A tryptophan sits in a loop of the yippee-like protein from Pneumocystis, just after a cysteine, a glutamate and a leucine. The starting nanobody lies against this loop and a nearby strand. All structures and outcomes here are computed, and none has been checked by experiment.

The target: MKEVSLKDFNSYFCICGEYSLSISTDLKNLPKRQYDNALIVNKTKHTFRITFIKQPEPLILERENGYEKRWMYTCRRCELWLAYELQGVETAKNYLYIISKALISEPFAIS

The starting nanobody: DVQLQASGGGSVQAGGSLRLSCVASQNIDSFFYIGWYRQVPGSQRERVALIYGDEKGYAGSVEGRFTISRDNAKNSIYLQMNNLKPEDSAVYYCRANDGNSYWGQGTQVTVSS

The predicted pose of the binder on its target:
């Protein structure tokens, strides 16, 4: 099994400062969902660790041409929306969608 | 310090309507999200409706019956609740998040059959 050092991971934090995501690529390298520019994590292609909490019930989001059902993930500290999935467990794709606006790469660099 | 003042609760019969209001001490656009939660005694607070940027999100149990809206000039959001059901009875809370979480005082909604 290949050992991955902390140097090979990029860590990201909720804008509130809470550690939220470590992933084996830079978020800038991820493809973007055209609909809302969410960053697309293929769970089979990337090693990652998350602390944000999947909510058990989906939200129904209004769109110009219909509705979209999302299972939201919230920051474990401040409950800001950090990510979502589009489908339930049985039909789950291997994708996690990251709301990049809510994440920062350095909790102290913002100051 | 962010303050949220919720109002508009009351008693109605099933099928009725109510409109909740929440006035914030700062502009609605200063929050990453703002909206409504509700709580039945003995249960956890649950999300009902939220405004996040240009998007509005609803719990499945209220979609199609409740409408969230905003008035930036009054620093206010509203929850129009139509076709109310007994299971909608709860204390409703206004909540906002700007990186810190803020809660208003609850307003009681009671729907009788």
């Amino acid at each position: 099994m290949k050992e991955v050092s902390l140097k090979d991971f990029n860590s990201y934090f909720c804008i509130c400062g809470e550690y939220s995501l470590s992933i084996s690529t830079d978020l800038k390298n991820l493809p973007k969902r055209q609909y809302d520019n969410a960053l697309i994590v293929n769970k089979t292609k990337h090693t990652f660790r998350i602390t944000f909490i999947k909510q058990p019930e989906p939200l129904i989001l209004e769109r110009e041409n219909g509705y979209e059902k999302r299972w939201m993930y919230t920051c474990r500290r401040c409950e800001l929306w950090l990510a979502y999935e589009l489908q339930g467990v049985e039909t789950a794709k291997n994708y996690l969608y990251i709301i990049s606006k809510a994440l920062i790469s350095e909790p102290f660099a913002i100051s | 310090d962010v303050q949220l003042q919720a109002s508009g609760g009351g008693s109605v019969q099933a099928g009725g309507s109510l409109r909740l209001s929440c006035v914030a001490s700062q502009n609605i656009d200063s929050f990453f999200y703002i909206g409504w939660y509700r709580q039945v005694p003995g249960s956890q607070r649950e999300r009902v409706a939220l405004i996040y940027g240009d998007e509005k999100g609803y719990a499945g149990s209220v979609e199609g019956r409740f409408t969230i809206s905003r008035d930036n000039a009054k620093n206010s959001i509203y929850l129009q609740m139509n076709n109310l059901k007994p299971e909608d009875s709860a204390v409703y809370y206004c909540r906002a998040n700007d990186g810190n979480s803020y809660w208003g005082q609850g307003t009681q909604v009671t729907v009788s059959s």

Numbering runs sequentially along each chain, with no antibody scheme. Each design changes the best nanobody so far, the incumbent, and is compared with it. Changed residues belong to the binder, and the partners they touch belong to the target.

## F32L/R95Y

In CDR1, F32 rests against target I15 and L80. In CDR3, R95 forms a salt bridge with E79 and a hydrogen bond to the C78 backbone. Changing both is predicted to be damaging. No reliable pose emerges, so either change could be responsible.

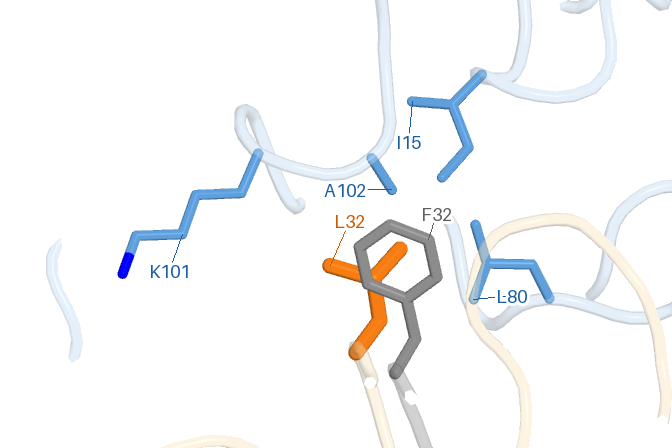
F32L near target I15 and L80, with the old side chain gray, the new one orange and target residues blue. Here and below, any dashes link polar atoms that lie close in one sampled model; some don't hold up in repeat predictions, and the text doesn't count them.

## Y33F

Y33, in CDR1, lies against E79 and L80 and hydrogen-bonds to the E79 backbone. Removing its hydroxyl is predicted to be damaging, and the binder's placement becomes uncertain. That polar group probably helps position the ring.

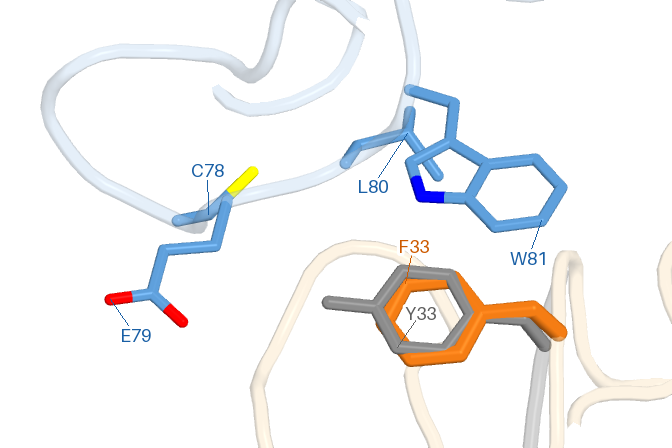
Y33F beside target C78, E79, L80 and W81.

## F32M/N97V

A flexible methionine replaces the ring touching I15 and L80, while valine replaces N97, a CDR3 residue bonded to the C78 backbone. The prediction is damaging, with no dependable pose. Valine has no polar group to offer, which may contribute.

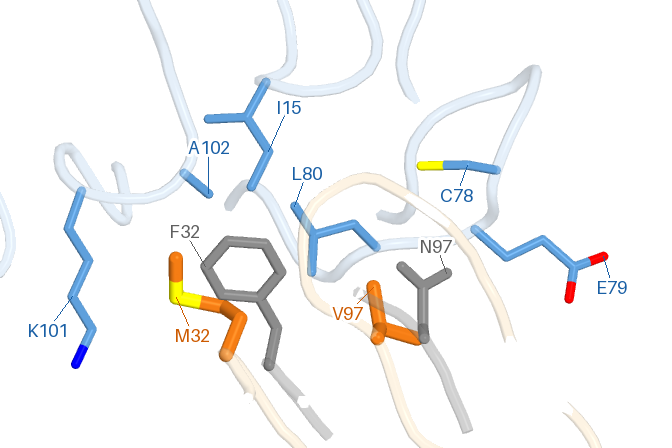
F32M/N97V around target I15, C78 and L80.

## Y52S/G57R

In CDR2, Y52 leans on the target's tryptophan, W81, and G57 grazes I60 and L61. This pair is predicted to be damaging, leaving the complex ill-defined. Lost aromatic contact or a new charge among hydrophobic residues could explain it.

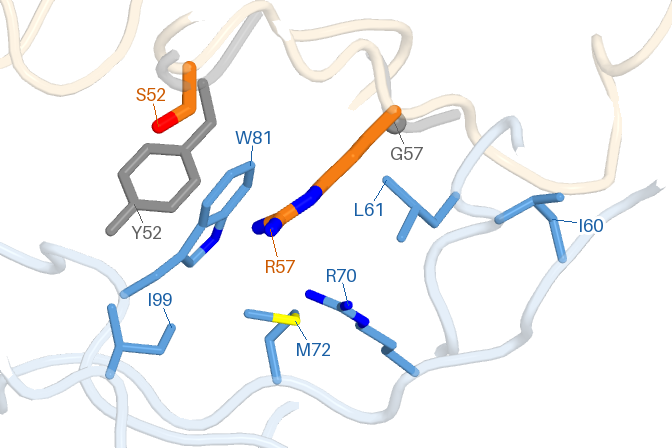
Y52S/G57R near target I60, L61, R70 and W81.

## F32G

Glycine removes the whole side chain that meets I15 and L80. The change is predicted to be strongly advantageous, and this design becomes the incumbent.

G32 only brushes L80, but other binder residues gain contacts: Y33 with W81, R47 with L59 and E55 with L61. R95 stops packing against E79 while keeping its salt bridge. Perhaps the phenyl ring was preventing the binder from settling.

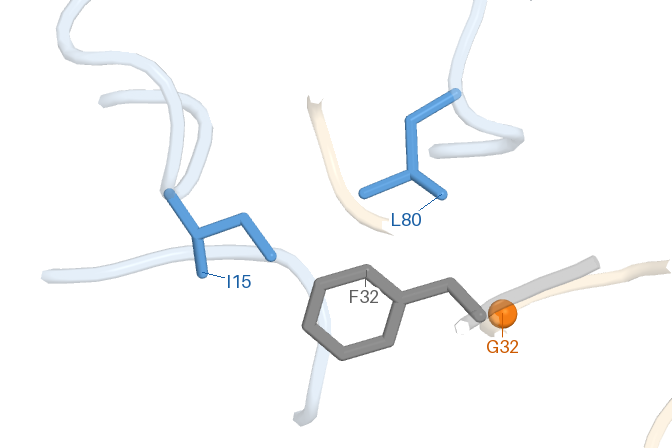
F32G beside target I15 and L80.

## R95Y/N97T

R95 pairs with E79, and N97 bonds to the C78 backbone and touches L80. Replacing them is predicted to be severely damaging. No trustworthy pose remains, plausibly because tyrosine lacks the charge and threonine lacks the amide's reach.

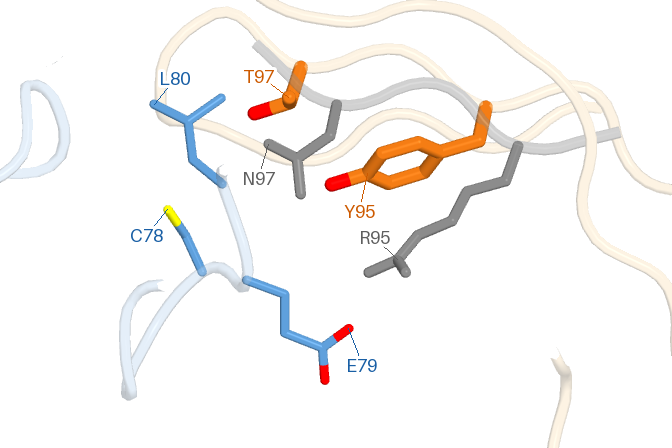
R95Y/N97T at target C78, E79 and L80.

## Y52F/E55F

Y52 rests on W81 and now hydrogen-bonds to R70. Its CDR2 neighbour E55 forms a salt bridge with R70, touches L61 and sits near the like-charged D36. Phenylalanine at both is predicted to be very damaging. The pose is unresolved, perhaps because R70 loses its polar partners.

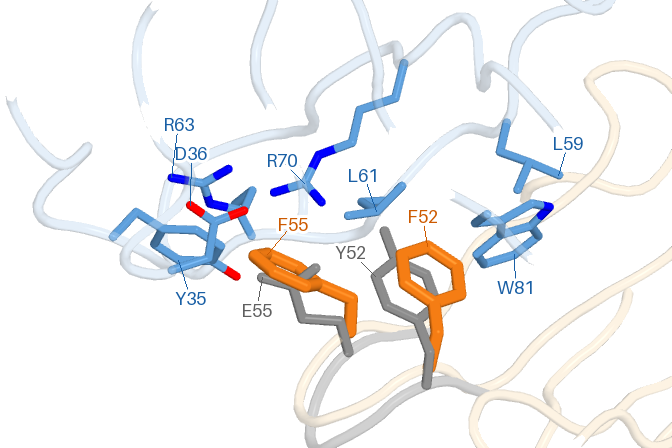
Y52F/E55F laid onto the earlier design's pose, near target L61, R70 and W81.

## Y33F/Y58E

Y33 bonds to the E79 backbone and contacts L80 and W81. Y58, in CDR2, pairs backbone to backbone with I60 and lies against E62. The predicted effect is heavily damaging, with no clear placement. Y33F has already hurt alone, and a glutamate beside E62 may add repulsion.

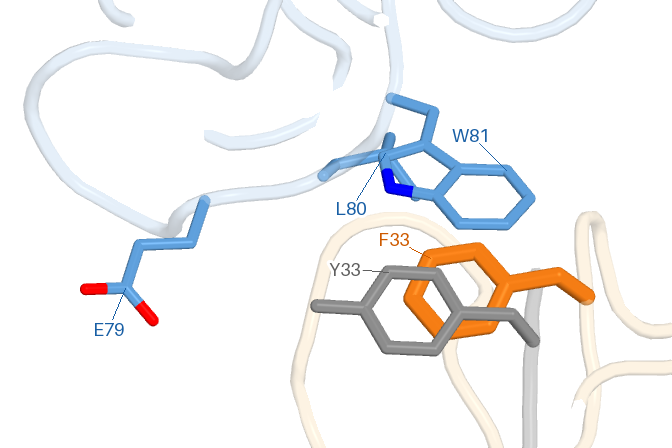
Y33F near target E79, L80 and W81.

## Y33R/E55Q

Arginine replaces the tyrosine on the E79–W81 stretch, and glutamine neutralizes the glutamate paired with R70. Together they are predicted to be severely damaging. Without a credible pose, the shift toward positive charge is only a possible cause.

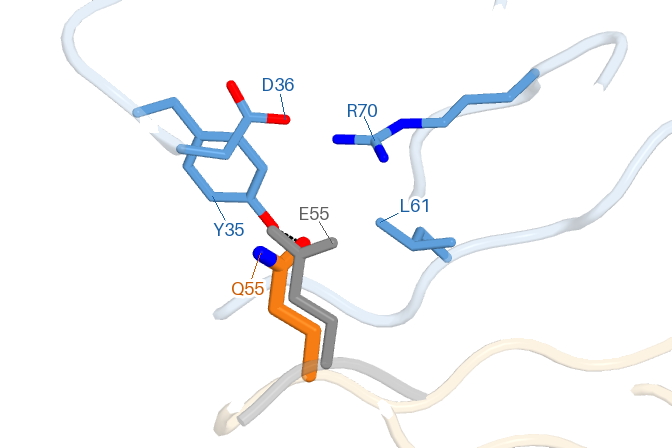
E55Q among target Y35, D36, L61 and R70.

## Y33W/Y58S

Here the ring beside L80 and W81 grows, and the ring against E62 disappears. This too is predicted to be very damaging, and yields no firm pose. Crowding at 33 and lost packing at 58 are both candidates.

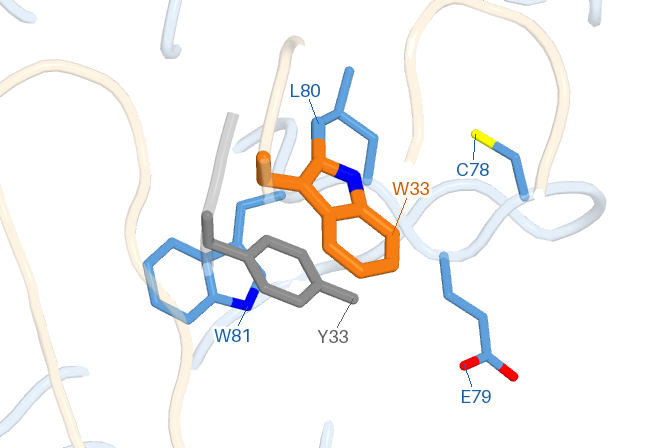
Y33W beside target C78, E79, L80 and W81.

## K56T

K56, in CDR2, makes only glancing contact with I60, L61 and E62. Threonine is predicted to be damaging. It still skims I60 and L61 but no longer E62. Such faint contacts explain little, though lysine's charge may suit that glutamate.

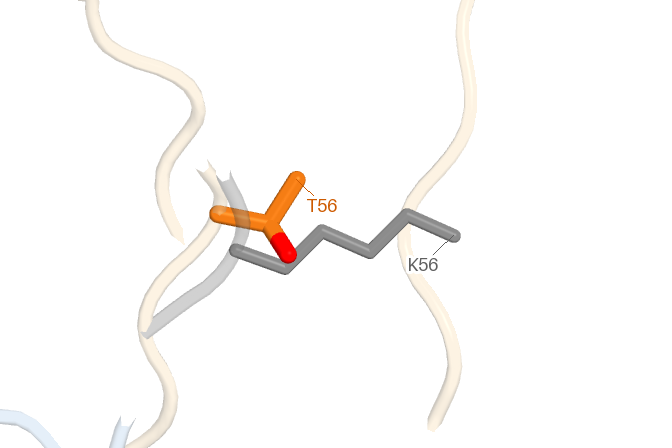
K56T, with no target residue close enough to draw.

## G32L/Y33Q

G32 scarcely reaches L80, while Y33 bonds to the E79 backbone and contacts L80 and W81. The combination is predicted to be advantageous and takes over as incumbent.

L32 nestles against I15, L80 and A102. Q33 keeps the L80 and W81 contacts and bonds to the W81 backbone instead of E79's. Binder R95 regains its bond to C78, while R47 leaves L59. A slimmer polar residue at 33 may make room for leucine, though neither change is tested alone. Leucine at 32 also appeared in the first design, so its company evidently matters.

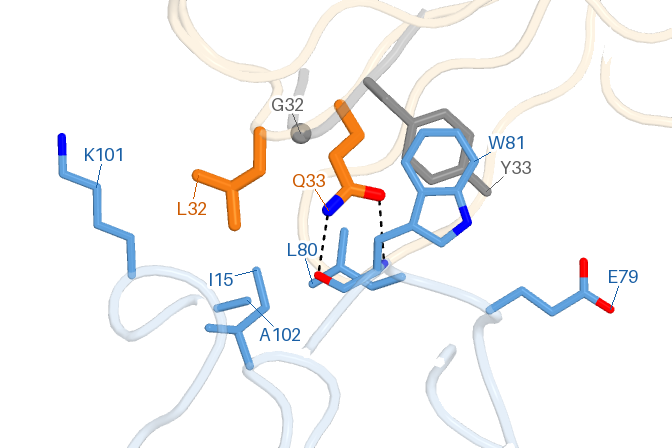
G32L/Y33Q near target I15, L80, W81 and A102.

## E55R

E55 now forms salt bridges with target R63 and R70, still touching L61 and lying near D36. Reversing its charge is predicted to be strongly damaging. No convincing pose survives. Repulsion from the arginines likely outweighs any attraction to D36.

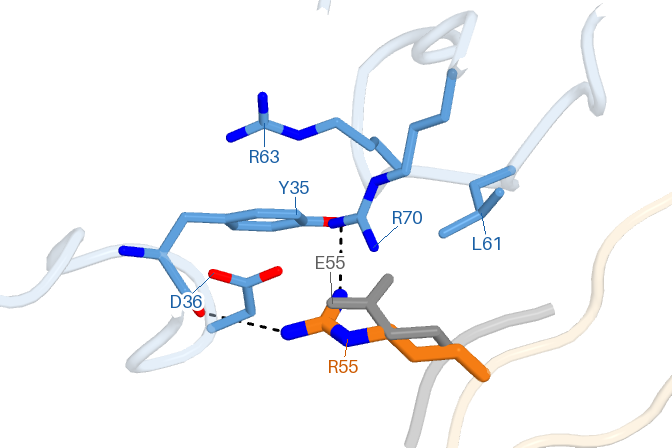
E55R among target D36, L61, R63 and R70.

## G57F/S101T

G57 lightly touches L59, I60 and L61, and the binder's S101, in CDR3, just reaches C78. This design is predicted to be advantageous and becomes the incumbent.

F57 packs against L59, L61, R70 and W81, whereas T101 remains marginal. Binder Y52 adds contact with L80 and a bond to the W81 backbone, which Q33 gives up. E55 trades its bridge to R63 for a hydrogen bond to Y35. Filling a largely hydrophobic gap is the likely benefit, although the two changes are not separated.

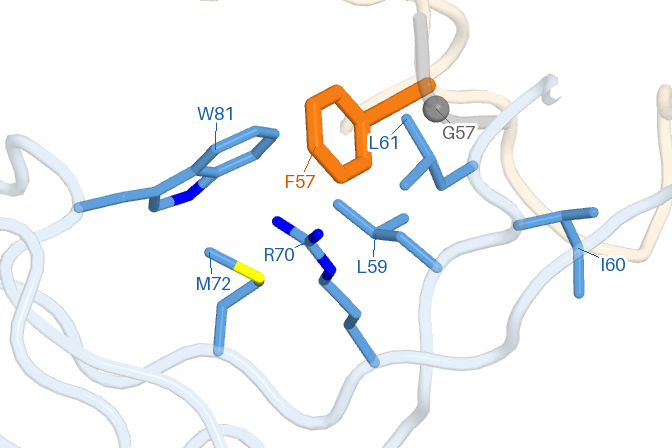
G57F amid target L59, L61, R70 and W81.

## L50V

L50, in CDR2, sits against W81. The shorter valine is predicted to be tolerated, with no clear gain, so the incumbent stays. V50 still meets W81, Q33 recovers its bond to that residue's backbone, and Y52 reaches target K101. Either aliphatic side chain seems sufficient.

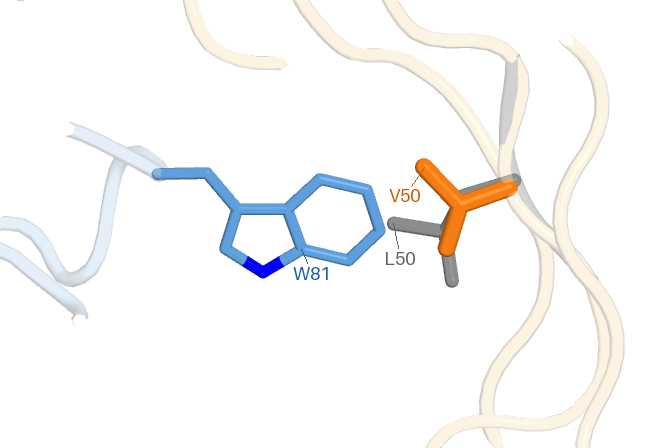
L50V beside target W81.

## Y52L

Y52 contacts L80, W81 and I99 and bonds to the W81 backbone. Leucine here is predicted to be damaging. It loses that bond and only grazes W81 and I99. Elsewhere, Q33 picks up a W81 backbone bond, L32 shifts from K101 to I15, and K56 stops packing against E62. Tyrosine's reach and hydroxyl probably both count.

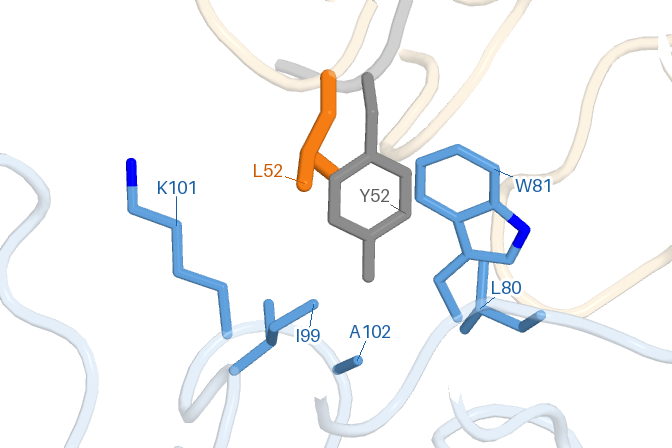
Y52L near target L80, W81 and I99.

## E55D

E55 bonds to Y35, pairs with R70, touches L61 and lies near D36. Shortening it to aspartate is predicted to be tolerated, and the incumbent is kept. D55 retains only the L61 contact, so the salt bridge appears dispensable. Easing repulsion from D36 may offset the lost bonds.

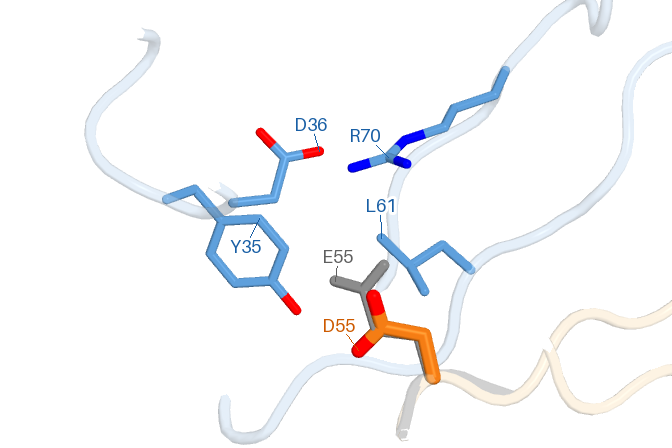
E55D among target Y35, D36, L61 and R70.

## The resulting nanobody

The best design carries F32L/Y33Q/G57F/S101T relative to the start. It is predicted to be far better, with a confidently modelled interface.

Its sequence: DVQLQASGGGSVQAGGSLRLSCVASQNIDSFLQIGWYRQVPGSQRERVALIYGDEKFYAGSVEGRFTISRDNAKNSIYLQMNNLKPEDSAVYYCRANDGNTYWGQGTQVTVSS

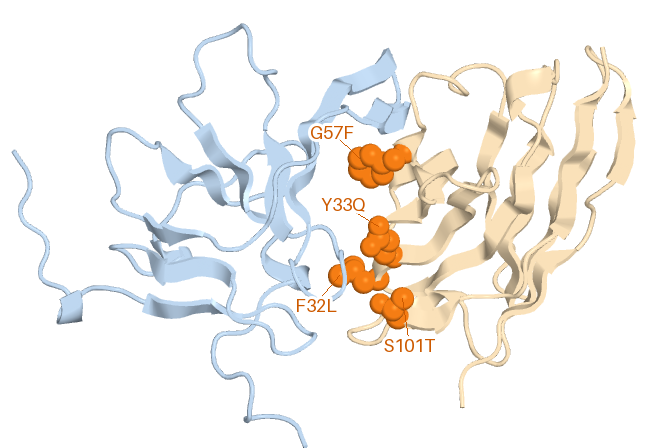
The final complex, with the target pale blue, the binder pale orange and side chains that differ from the start as orange spheres.

## What this target wants

The predictions favor hydrophobic cover around target W81 and L80. Binder position 52 suits tyrosine, which both packs and hydrogen-bonds, and 50 accepts leucine or valine. Phenylalanine at 57, tested alongside T101, spans the space between W81 and target L59 and L61. Leucine at 32 works with polar glutamine at 33, whereas phenylalanine at 32 fares much worse than glycine, and phenylalanine at 33 is also disfavored.

Polar contacts frame this core. Binder K56 and Y58 pair with the target strand through their backbones, and lysine is preferred to threonine at 56. Framework residues add support, R47 against W81 and E63 against I60 and Y67. Binder R95 and N97 hold the C78 backbone and are best kept, though they were only changed in combinations. At 55, the predictions favor either acidic residue and argue against a positive charge facing the target's arginines.